A minibinder against a TIGR03067 domain-containing protein

A phenylalanine set in a loop, directly after a glycine and a proline, was the landmark of the binding site on this TIGR03067 domain-containing protein from Gemmataceae. An 80-residue minibinder lay across the site with its second and third helices. All structures and binding effects described here were predicted by computation, and none was measured in a laboratory.

Target sequence: MTPIAYALSVLFTLAALTAEPDSELTEFQGVWVIAEASLAGRDHLDDFKGMTLTVTDSKYQIDFKENSDKGALKIDATKKPKQIDLTTSRAGPFKGRTLPGIYEFKGGTVVLCLNSEKPDRPSAFEAKEKTPIMLLTFRREKK

Starting binder sequence: SIAEELIRELREALRKLRNLLPRAPEMYKGLIEITIEFAERVLKEVEELGERVDVEKVIEELKGINFYISIYEKIVKGSE

This is the structural model for those sequences.
Amino acid sequence: MTPIAYALSVLFTLAALTAEPDSELTEFQGVWVIAEASLAGRDHLDDFKGMTLTVTDSKYQIDFKENSDKGALKIDATKKPKQIDLTTSRAGPFKGRTLPGIYEFKGGTVVLCLNSEKPDRPSAFEAKEKTPIMLLTFRREKK
Amino acid sequence: SIAEELIRELREALRKLRNLLPRAPEMYKGLIEITIEFAERVLKEVEELGERVDVEKVIEELKGINFYISIYEKIVKGSE
């Protein structure tokens, strides 16, 4: 038994214990349908119509046409704005890449603001021109 | 052959990406370049290994490449 092996186990367990309270993650559960999409300050909803976000525990799946992305979803509701990280597990050029963002629930919707290229977390819910920021509003699927 | 079909699909994906790159807004060019580099590495692997290539792995990688191409096409179309 080596101290390093135990230390790595403890660090992994501690990271899981610092995860945010379940109440916000519980609110994320289920199927969400895209309702608004802005990229670089421009409306793109028509380009992404039919896109869905499915959250199951701490995992997400985004479906669009015959394609999908999936991975880990991590939130921090103690920050202002509240923070979300999406880490893709999809095979391809970005496997393991984390998109940092912020989120807000509002009247049956969730708004996600994600930085698609840089590690910088957005500080406001806006998709500024000439930035790789995506501002997405999902509405909870009825039924 | 499967390898020849995968090579054809990878070359088509690269053709699309190279066409999209000069047309994309500046903030997205880096993502397209990363996708090109990845597709080039996959293509080289299939060309070198031929029938010994891990077909399931390459199929999944190609699906990932095409997923991002579809998004880049929307971004470029919306910027024109």
């Amino acid at each position: 038994m080596t101290p390093i092996a135990y230390a790595l186990s403890v660090l992994f367990t501690l990271a899981a214990l610092t995860a945010e309270p379940d109440s916000e993650l519980t609110e994320f559960q289920g199927v969400w349908v895209i309702a608004e999409a802005s990229l670089a300050g421009r409306d793109h909803l028509d380009d992404f119509k039919g896109m869905t976000l499915t959250v199951t525990d701490s995992k997400y799946q985004i479906d669009f046409k015959e394609n999908s992305d999936k991975g880990a979803l991590k939130i921090d509701a103690t920050k202002k704005p509240k923070q979300i990280d999406l880490t893709t597990s999809r095979a391809g050029p970005f496997k393991g890449r984390t998109l940092p963002g912020i989120y807000e629930f509002k009247g049956g919707t969730v708004v996600l603001c994600l930085n698609s290229e840089k590690p910088d977390r957005p500080s406001a819910f806006e998709a500024k021109e000439k930035t790789p920021i995506m501002l997405l509003t999902f509405r909870r699927e009825k039924k | 052959s499967i390898a020849e079909e995968l090579i054809r699909e990878l070359r088509e994906a690269l053709r699309k990406l190279r066409n999209l790159l000069p047309r994309a807004p500046e903030m997205y060019k880096g993502l397209i370049e990363i996708t090109i580099e990845f597709a080039e590495r996959v293509l080289k692997e299939v060309e070198e290994l031929g029938e010994r290539v891990d077909v399931e792995k390459v199929i999944e990688e190609l699906k990932g490449i095409n997923f991002y191409i579809s998004i880049y096409e929307k971004i470029v179309k919306g910027s024109e």

Each design was made from, and compared with, the working design, meaning the best one up to that point.

Design 1. The binder's methionine 27 was changed to proline, isoleucine 34 to alanine and phenylalanine 67 to tyrosine. In helix 2, Met27 had rested on the target's Lys130, Thr131 and Pro132, and Ile34 on its Phe94; in helix 3, Phe67 had met its Asn67, Asp69 and Arg90. For predicted binding, the combination was neutral, and it was not kept. Each new side chain retained its predecessor's partners, which may explain the even result.

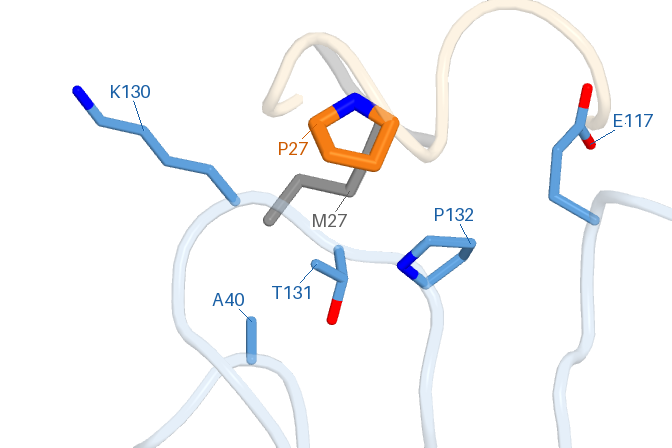
Methionine 27 to proline, with the old side chain in gray, the new one in orange and target residues, including Lys130, Thr131 and Pro132, in blue. Only one of the repeated predictions is pictured each time, with dashes for its possible hydrogen bonds; the text goes by what most predictions agree on, which may be fewer bonds.

Design 2. The replacements were threonine 35 to valine in helix 2, and phenylalanine 67 to tyrosine and lysine 74 to glutamate in helix 3. Thr35 had touched the target's Pro93, while Lys74 had lain on its Asp47 and Phe64, near the like charge of its Lys65. Introducing all three gave an improvement in predicted binding, and this became the working design. Val35 reached both Pro93 and Phe94 of the target, and Tyr67 exchanged target Arg90 for Ser68. Glu74 added contact with target Phe48 and formed a salt bridge with Lys65, though it sat near the negative Asp47. Elsewhere, binder Glu60 paired with target Arg90, which lost its backbone hydrogen bond with binder Lys63, and binder Ser70 touched target Phe64 and hydrogen-bonded to Asn67. Charge pairing and a less polar surface against the loop probably helped, but no replacement could be credited alone.

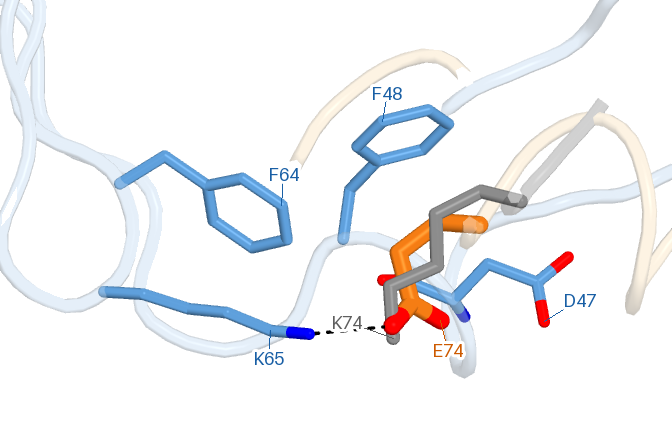
Lysine 74 to glutamate, with target Asp47, Phe48, Phe64 and Lys65.

Design 3. At the end of helix 3, isoleucine 75 went to tyrosine, glycine 78 to asparagine and serine 79 to glutamine. Ile75 had leaned on the target's Leu39, while the other two had only grazed the region around its His44. According to the prediction, the binder became far worse at holding the target. Tyr75 still met Leu39, Asn78 hydrogen-bonded to target Asp47 and Gln79 brushed target Arg42, so the contacts did not explain the loss.

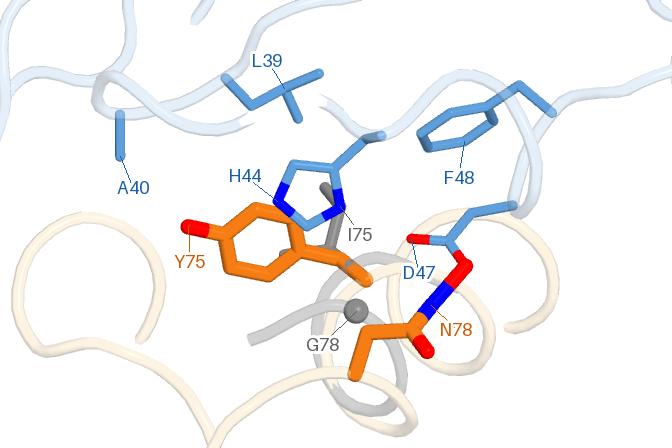
Isoleucine 75 to tyrosine and glycine 78 to asparagine, with target Leu39, His44 and Asp47.

Design 4. Glycine 64 to arginine was combined with isoleucine 75 to alanine, both in helix 3. Gly64 had sat just within reach of the target's Arg90 and Ala91, and Ile75 had covered its Leu39. With these replacements, predicted binding went down steeply. The binder could no longer be placed reliably. A bulky cation beside Arg90, the loss of nonpolar cover for Leu39, or both might have been responsible.

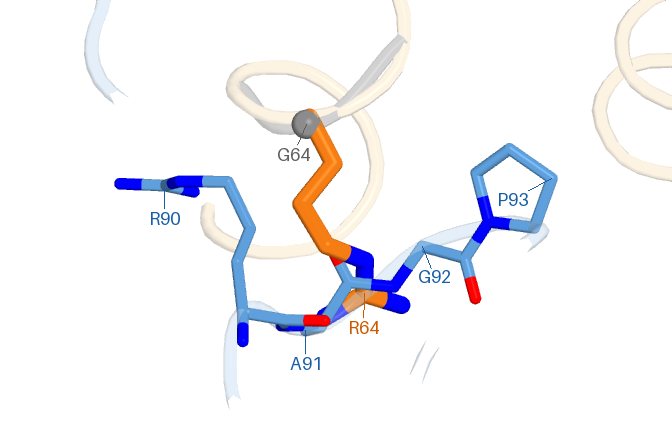
Glycine 64 to arginine, laid onto the earlier design's pose, with target Arg90, Ala91, Gly92 and Pro93.

Design 5. Phenylalanine 38 was changed to tyrosine, glutamate 61 to alanine and glycine 78 to arginine. Phe38, in helix 2, had lain over the target's Gly92 and Pro93; Glu61, in helix 3, had skimmed its Ala91, and Gly78 its Arg42, His44 and Asp47. Bearing these replacements, the binder was predicted to bind far less strongly. Tyr38 kept the loop contacts and Ala61 had no lasting partner. Arg78 formed a salt bridge with target Asp47 and hydrogen bonds with Arg42 and Asp43, while binder Ser70 lost its bond to target Asn67. The cause could not be assigned to one position.

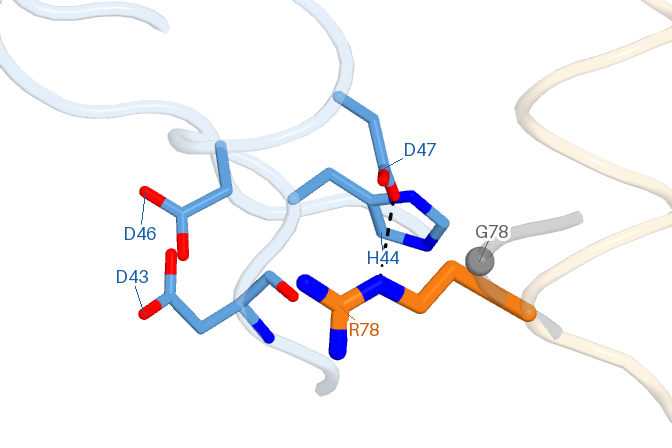
Glycine 78 to arginine, with target Asp43, His44, Asp46 and Asp47.

Design 6. Glycine 78 to arginine was made alone, at a position that had hardly met the target. Relative to the working design, it seemed in the model to disfavor complex formation. Arg78 lay against target His44 and formed a salt bridge with Asp47. These contacts did not account for the decline, though an exposed ion pair may not repay the cost of immobilizing and desolvating a long side chain.

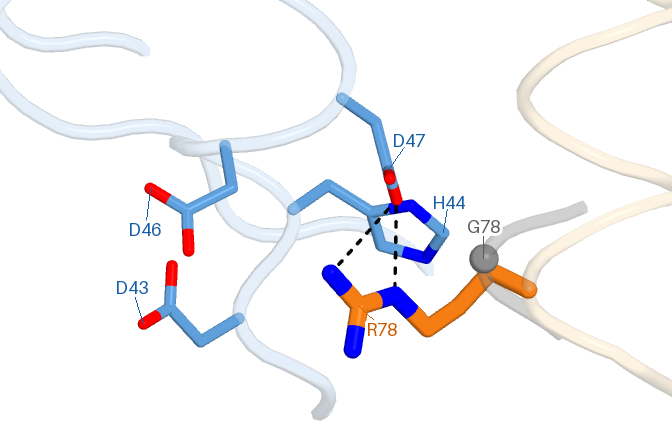
Glycine 78 to arginine, beside target His44 and Asp47.

Design 7. Tyrosine 28 went to histidine, isoleucine 71 to valine and glutamate 74 to arginine. Tyr28, in helix 2, had touched the target's Pro132. Ile71 and Glu74, in helix 3, had shared its Phe48 and Phe64, with Glu74 also pairing with its Lys65. For predicted binding, the set was severely detrimental. No dependable arrangement of the complex emerged. A positive charge near Lys65 was a plausible cause, as was thinner packing from the two smaller side chains.

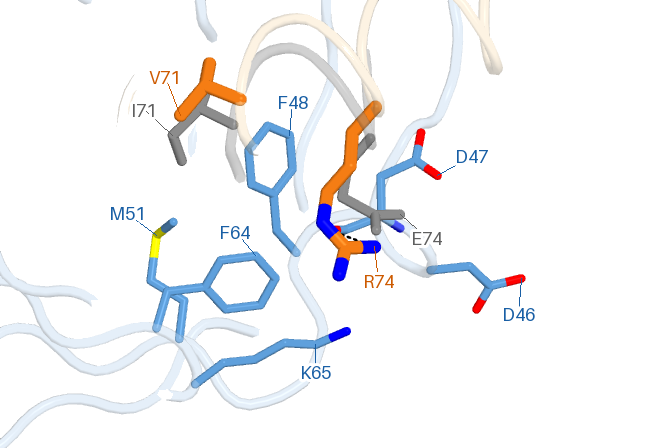
Glutamate 74 to arginine and isoleucine 71 to valine, with target Asp47, Phe48, Phe64 and Lys65.

Design 8. Isoleucine 34 to alanine was paired with tyrosine 67 to lysine. Ile34 had touched the target's Phe94, and Tyr67 had lain along its strand at Asn67, Ser68 and Asp69. Introducing the pair brought a large decline in predicted binding. The binder's position on the target became uncertain. Since Ala34 had been tolerated in design 1, suspicion fell on the exchange of a flat ring for a flexible cation near target Arg90.

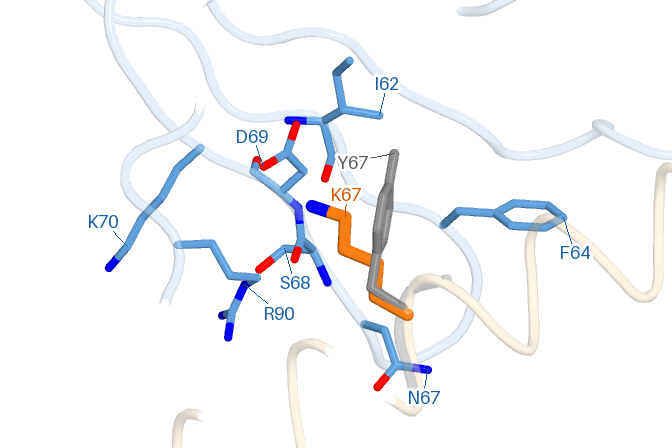
Tyrosine 67 to lysine, laid onto the earlier design's pose, with target Asn67, Ser68, Asp69 and Arg90.

Design 9. The sole replacement was tyrosine 28 to phenylalanine, which removed the hydroxyl from the ring touching the target's Pro132. According to the prediction, it made the binder worse at holding the target. Phe28 kept Pro132 and reached target Leu39, but binder Ser70 lost its hydrogen bond to target Asn67. A small shift in seating was possible, although the contacts gave the hydroxyl no clear role.

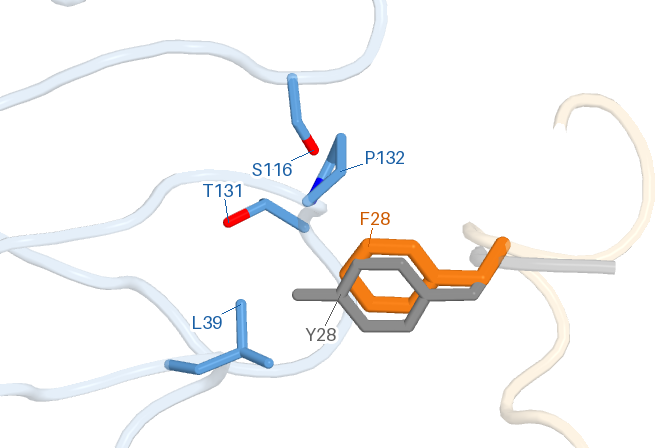
Tyrosine 28 to phenylalanine, with target Leu39, Ser116, Thr131 and Pro132.

Design 10. Isoleucine 34 to alanine was joined by asparagine 66 to alanine. Ile34 had rested on the target's Phe94, while Asn66, in helix 3, had only grazed its Asn67. With both made, predicted binding went up, and this became the working design. The alanines kept the same partners, while binder Tyr68 lost target Pro93 and the Ser70 hydrogen bond disappeared, suggesting that this bond was dispensable. No new contact explained the gain; alanine's strong preference for helices may have steadied the binder.

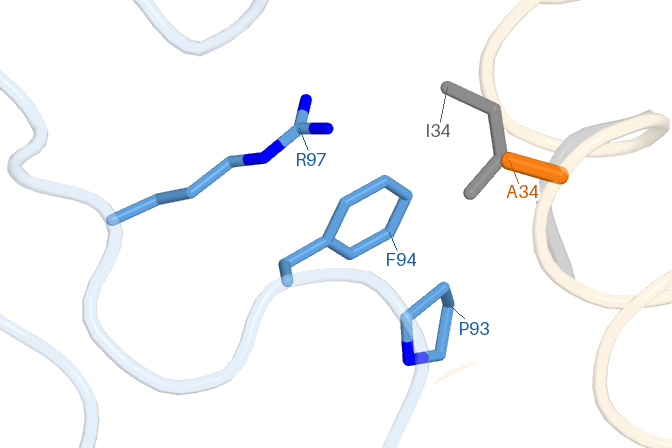
Isoleucine 34 to alanine, with target Pro93, Phe94 and Arg97.

Design 11. Glycine 78 to arginine was tried in the new working design, where the glycine still skimmed the target's Arg42, His44 and Asp47. Bearing the arginine, the binder was expected to bind less strongly. Packing on His44 and the salt bridge with Asp47 reappeared, and again apparently failed to offset the cost of replacing glycine.

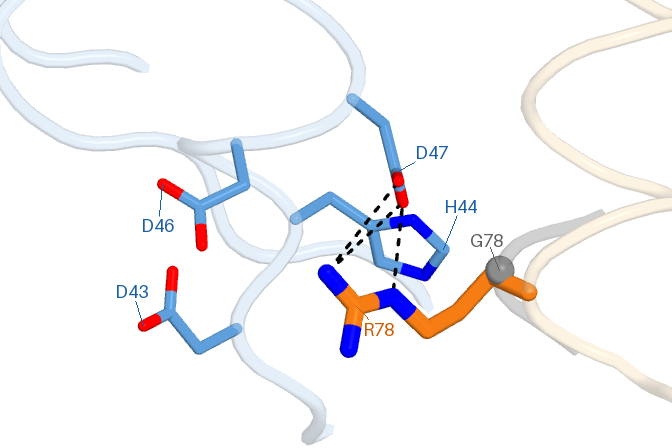
Glycine 78 to arginine, near target Asp43, His44 and Asp47.

Design 12. Methionine 27 went to proline, glycine 78 to arginine and serine 79 to tyrosine. Met27 had covered the target's loop from Lys130 to Pro132, and the other two had lightly touched its Arg42 and His44. Relative to the working design, the set seemed to disfavor the modelled complex. Pro27 held the same loop, Arg78 paired with target Asp47 and Tyr79 lay on Arg42, while binder Glu74 lost its packing against target Lys65. Given designs 6 and 11, the arginine could have sufficed to cause the decline.

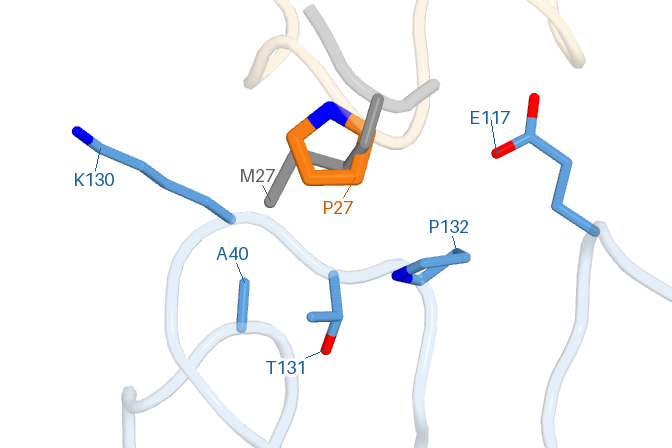
Methionine 27 to proline, with target Lys130, Thr131 and Pro132.

Design 13. Leucine 31 was changed to tryptophan, phenylalanine 38 to serine and alanine 66 to lysine. From helix 2, Leu31 had touched the target's Phe94 and Phe38 its Gly92 and Pro93; Ala66 had scarcely reached its Asn67. For predicted binding, the combination was strongly detrimental. Trp31 spread to target Arg97, Ser116 and Glu117 and hydrogen-bonded to the Ser116 backbone, Ser38 lost Gly92, and Lys66 remained peripheral. Uncovering the loop or accommodating the large indole may have outweighed the added contacts.

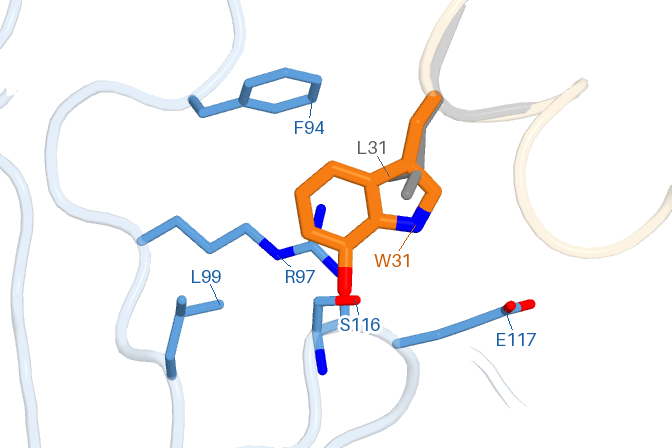
Leucine 31 to tryptophan, with target Phe94, Arg97, Ser116 and Glu117.

Design 14. In helix 3, tyrosine 68 to aspartate replaced a ring that had leaned on the target's Phe94. Introducing it gave an improvement in predicted binding, and it was carried forward. Asp68 still touched Phe94 and took over the salt bridge with target Arg90 from binder Glu60. Binder Tyr67 gained target Ile62 and Arg90, and binder Ala34 gained target Pro93. The short acid probably held the arginine in a useful position while letting neighboring residues settle closer.

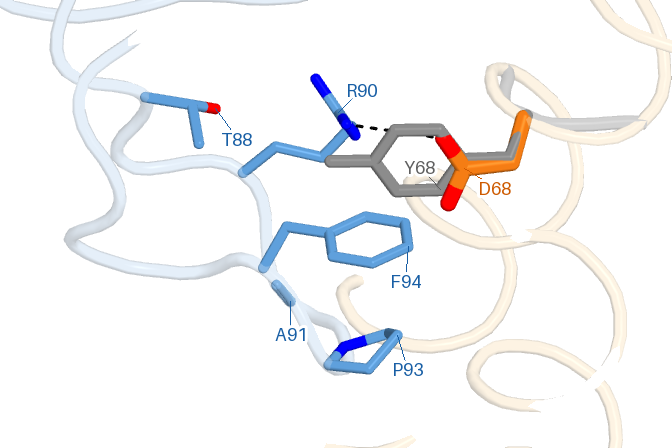
Tyrosine 68 to aspartate, with target Arg90, Pro93 and Phe94.

Design 15. Glutamate 60 to aspartate shortened a helix 3 side chain that by then only brushed the target's Ala91. According to the prediction, the binder was no better or worse at holding the target, and the working design stood. Asp60 made the same marginal contact, so length probably mattered little there.

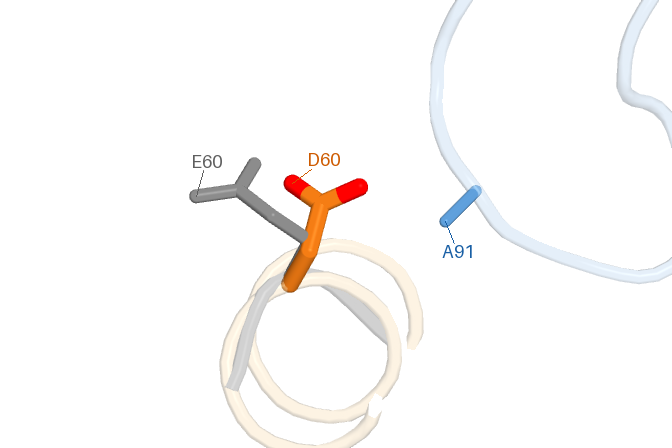
Glutamate 60 to aspartate, with target Ala91.

Design 16. Glutamate 61 to asparagine removed the neighboring charge, also at the fringe of the target's Ala91. With this replacement, predicted binding stayed put, and it was not adopted. Asn61 remained just as peripheral, which suggested that the charge had contributed little.

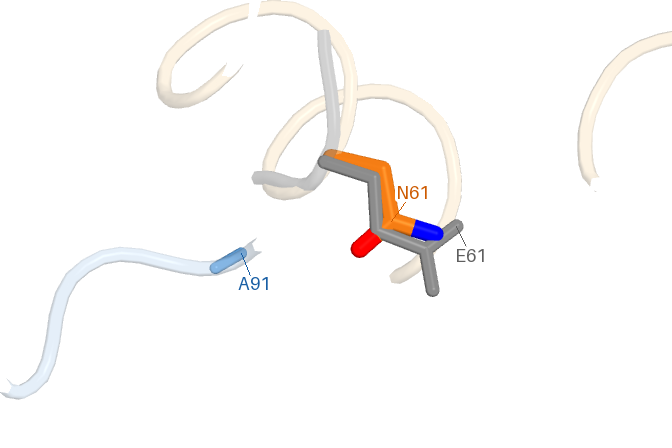
Glutamate 61 to asparagine, with target Ala91.

Design 17. Glutamate 60 to valine put a branched, nonpolar residue where the acid had grazed the target's Ala91. Bearing it, the binder was predicted to bind with essentially unchanged strength, and glutamate was retained. Val60 found no new partner. With binder Asp68 engaging target Arg90, a charge here appeared unnecessary.

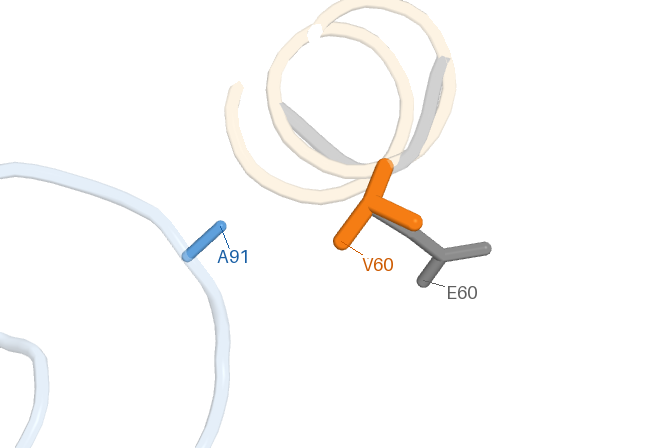
Glutamate 60 to valine, with target Ala91.

Design 18. Methionine 27 to phenylalanine replaced the flexible side chain lying on the target's Lys130, Thr131 and Pro132. Relative to the working design, it seemed to leave predicted complex formation unaffected, and it was not kept. Phe27 held those contacts and added target Ala40, suggesting a surface tolerant of different nonpolar shapes.

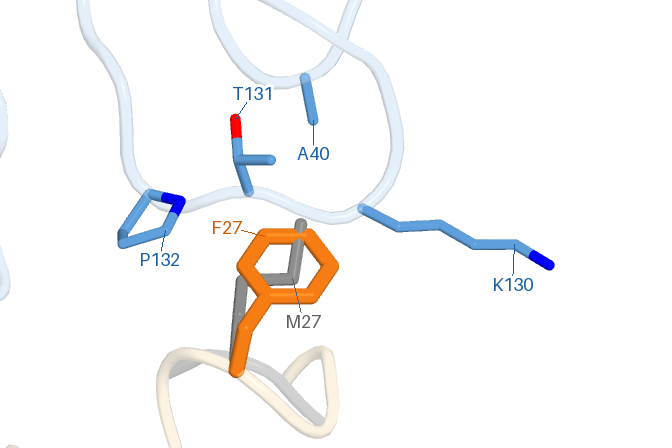
Methionine 27 to phenylalanine, with target Ala40, Lys130, Thr131 and Pro132.

Design 14 was the best overall, with predicted binding far better than that of the starting binder. It carried threonine 35 to valine, phenylalanine 67 to tyrosine and lysine 74 to glutamate from design 2, isoleucine 34 to alanine and asparagine 66 to alanine from design 10, and its own tyrosine 68 to aspartate.

Final binder sequence: SIAEELIRELREALRKLRNLLPRAPEMYKGLIEAVIEFAERVLKEVEELGERVDVEKVIEELKGIAYDISIYEEIVKGSE

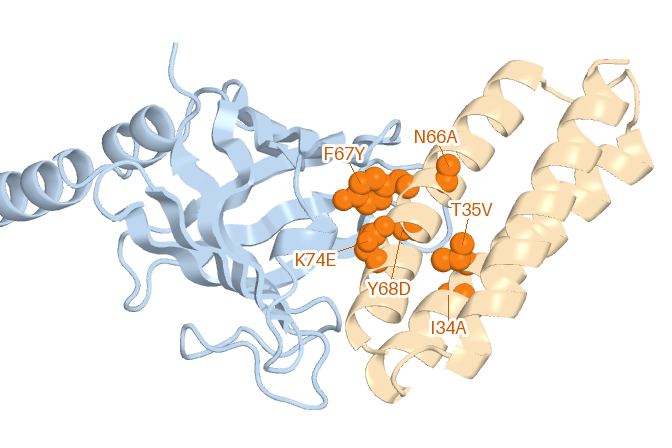
The whole final complex, with the target in pale blue, the binder in pale orange and the side chains that differ from the start as orange spheres.

The predictions favored a binder that covered the target's Gly92, Pro93 and Phe94 with a nonpolar face of helix 2, formed by Leu31, the compact Ala34 and Val35, and the aromatic Phe38. Against target Pro132, tyrosine was preferred to phenylalanine at binder position 28. On helix 3, they favored an aromatic ring at 67 along the target's strand, and aliphatic bulk at 71 and 75 against its Phe48, Phe64 and Leu39, although these positions were changed only in combinations. They also favored acids facing the target's basic residues: Asp68 for Arg90, which was tested alone, and Glu74 for Lys65, which was not.

Binder positions 27, 60 and 61 tolerated change without predicted gain. The predictions argued against arginine in place of Gly78, despite its salt bridge, and less directly against positive charges at 64, 67 and 74 or smaller side chains at 38, 71 and 75. Added contacts at the rim were a poor guide to predicted binding.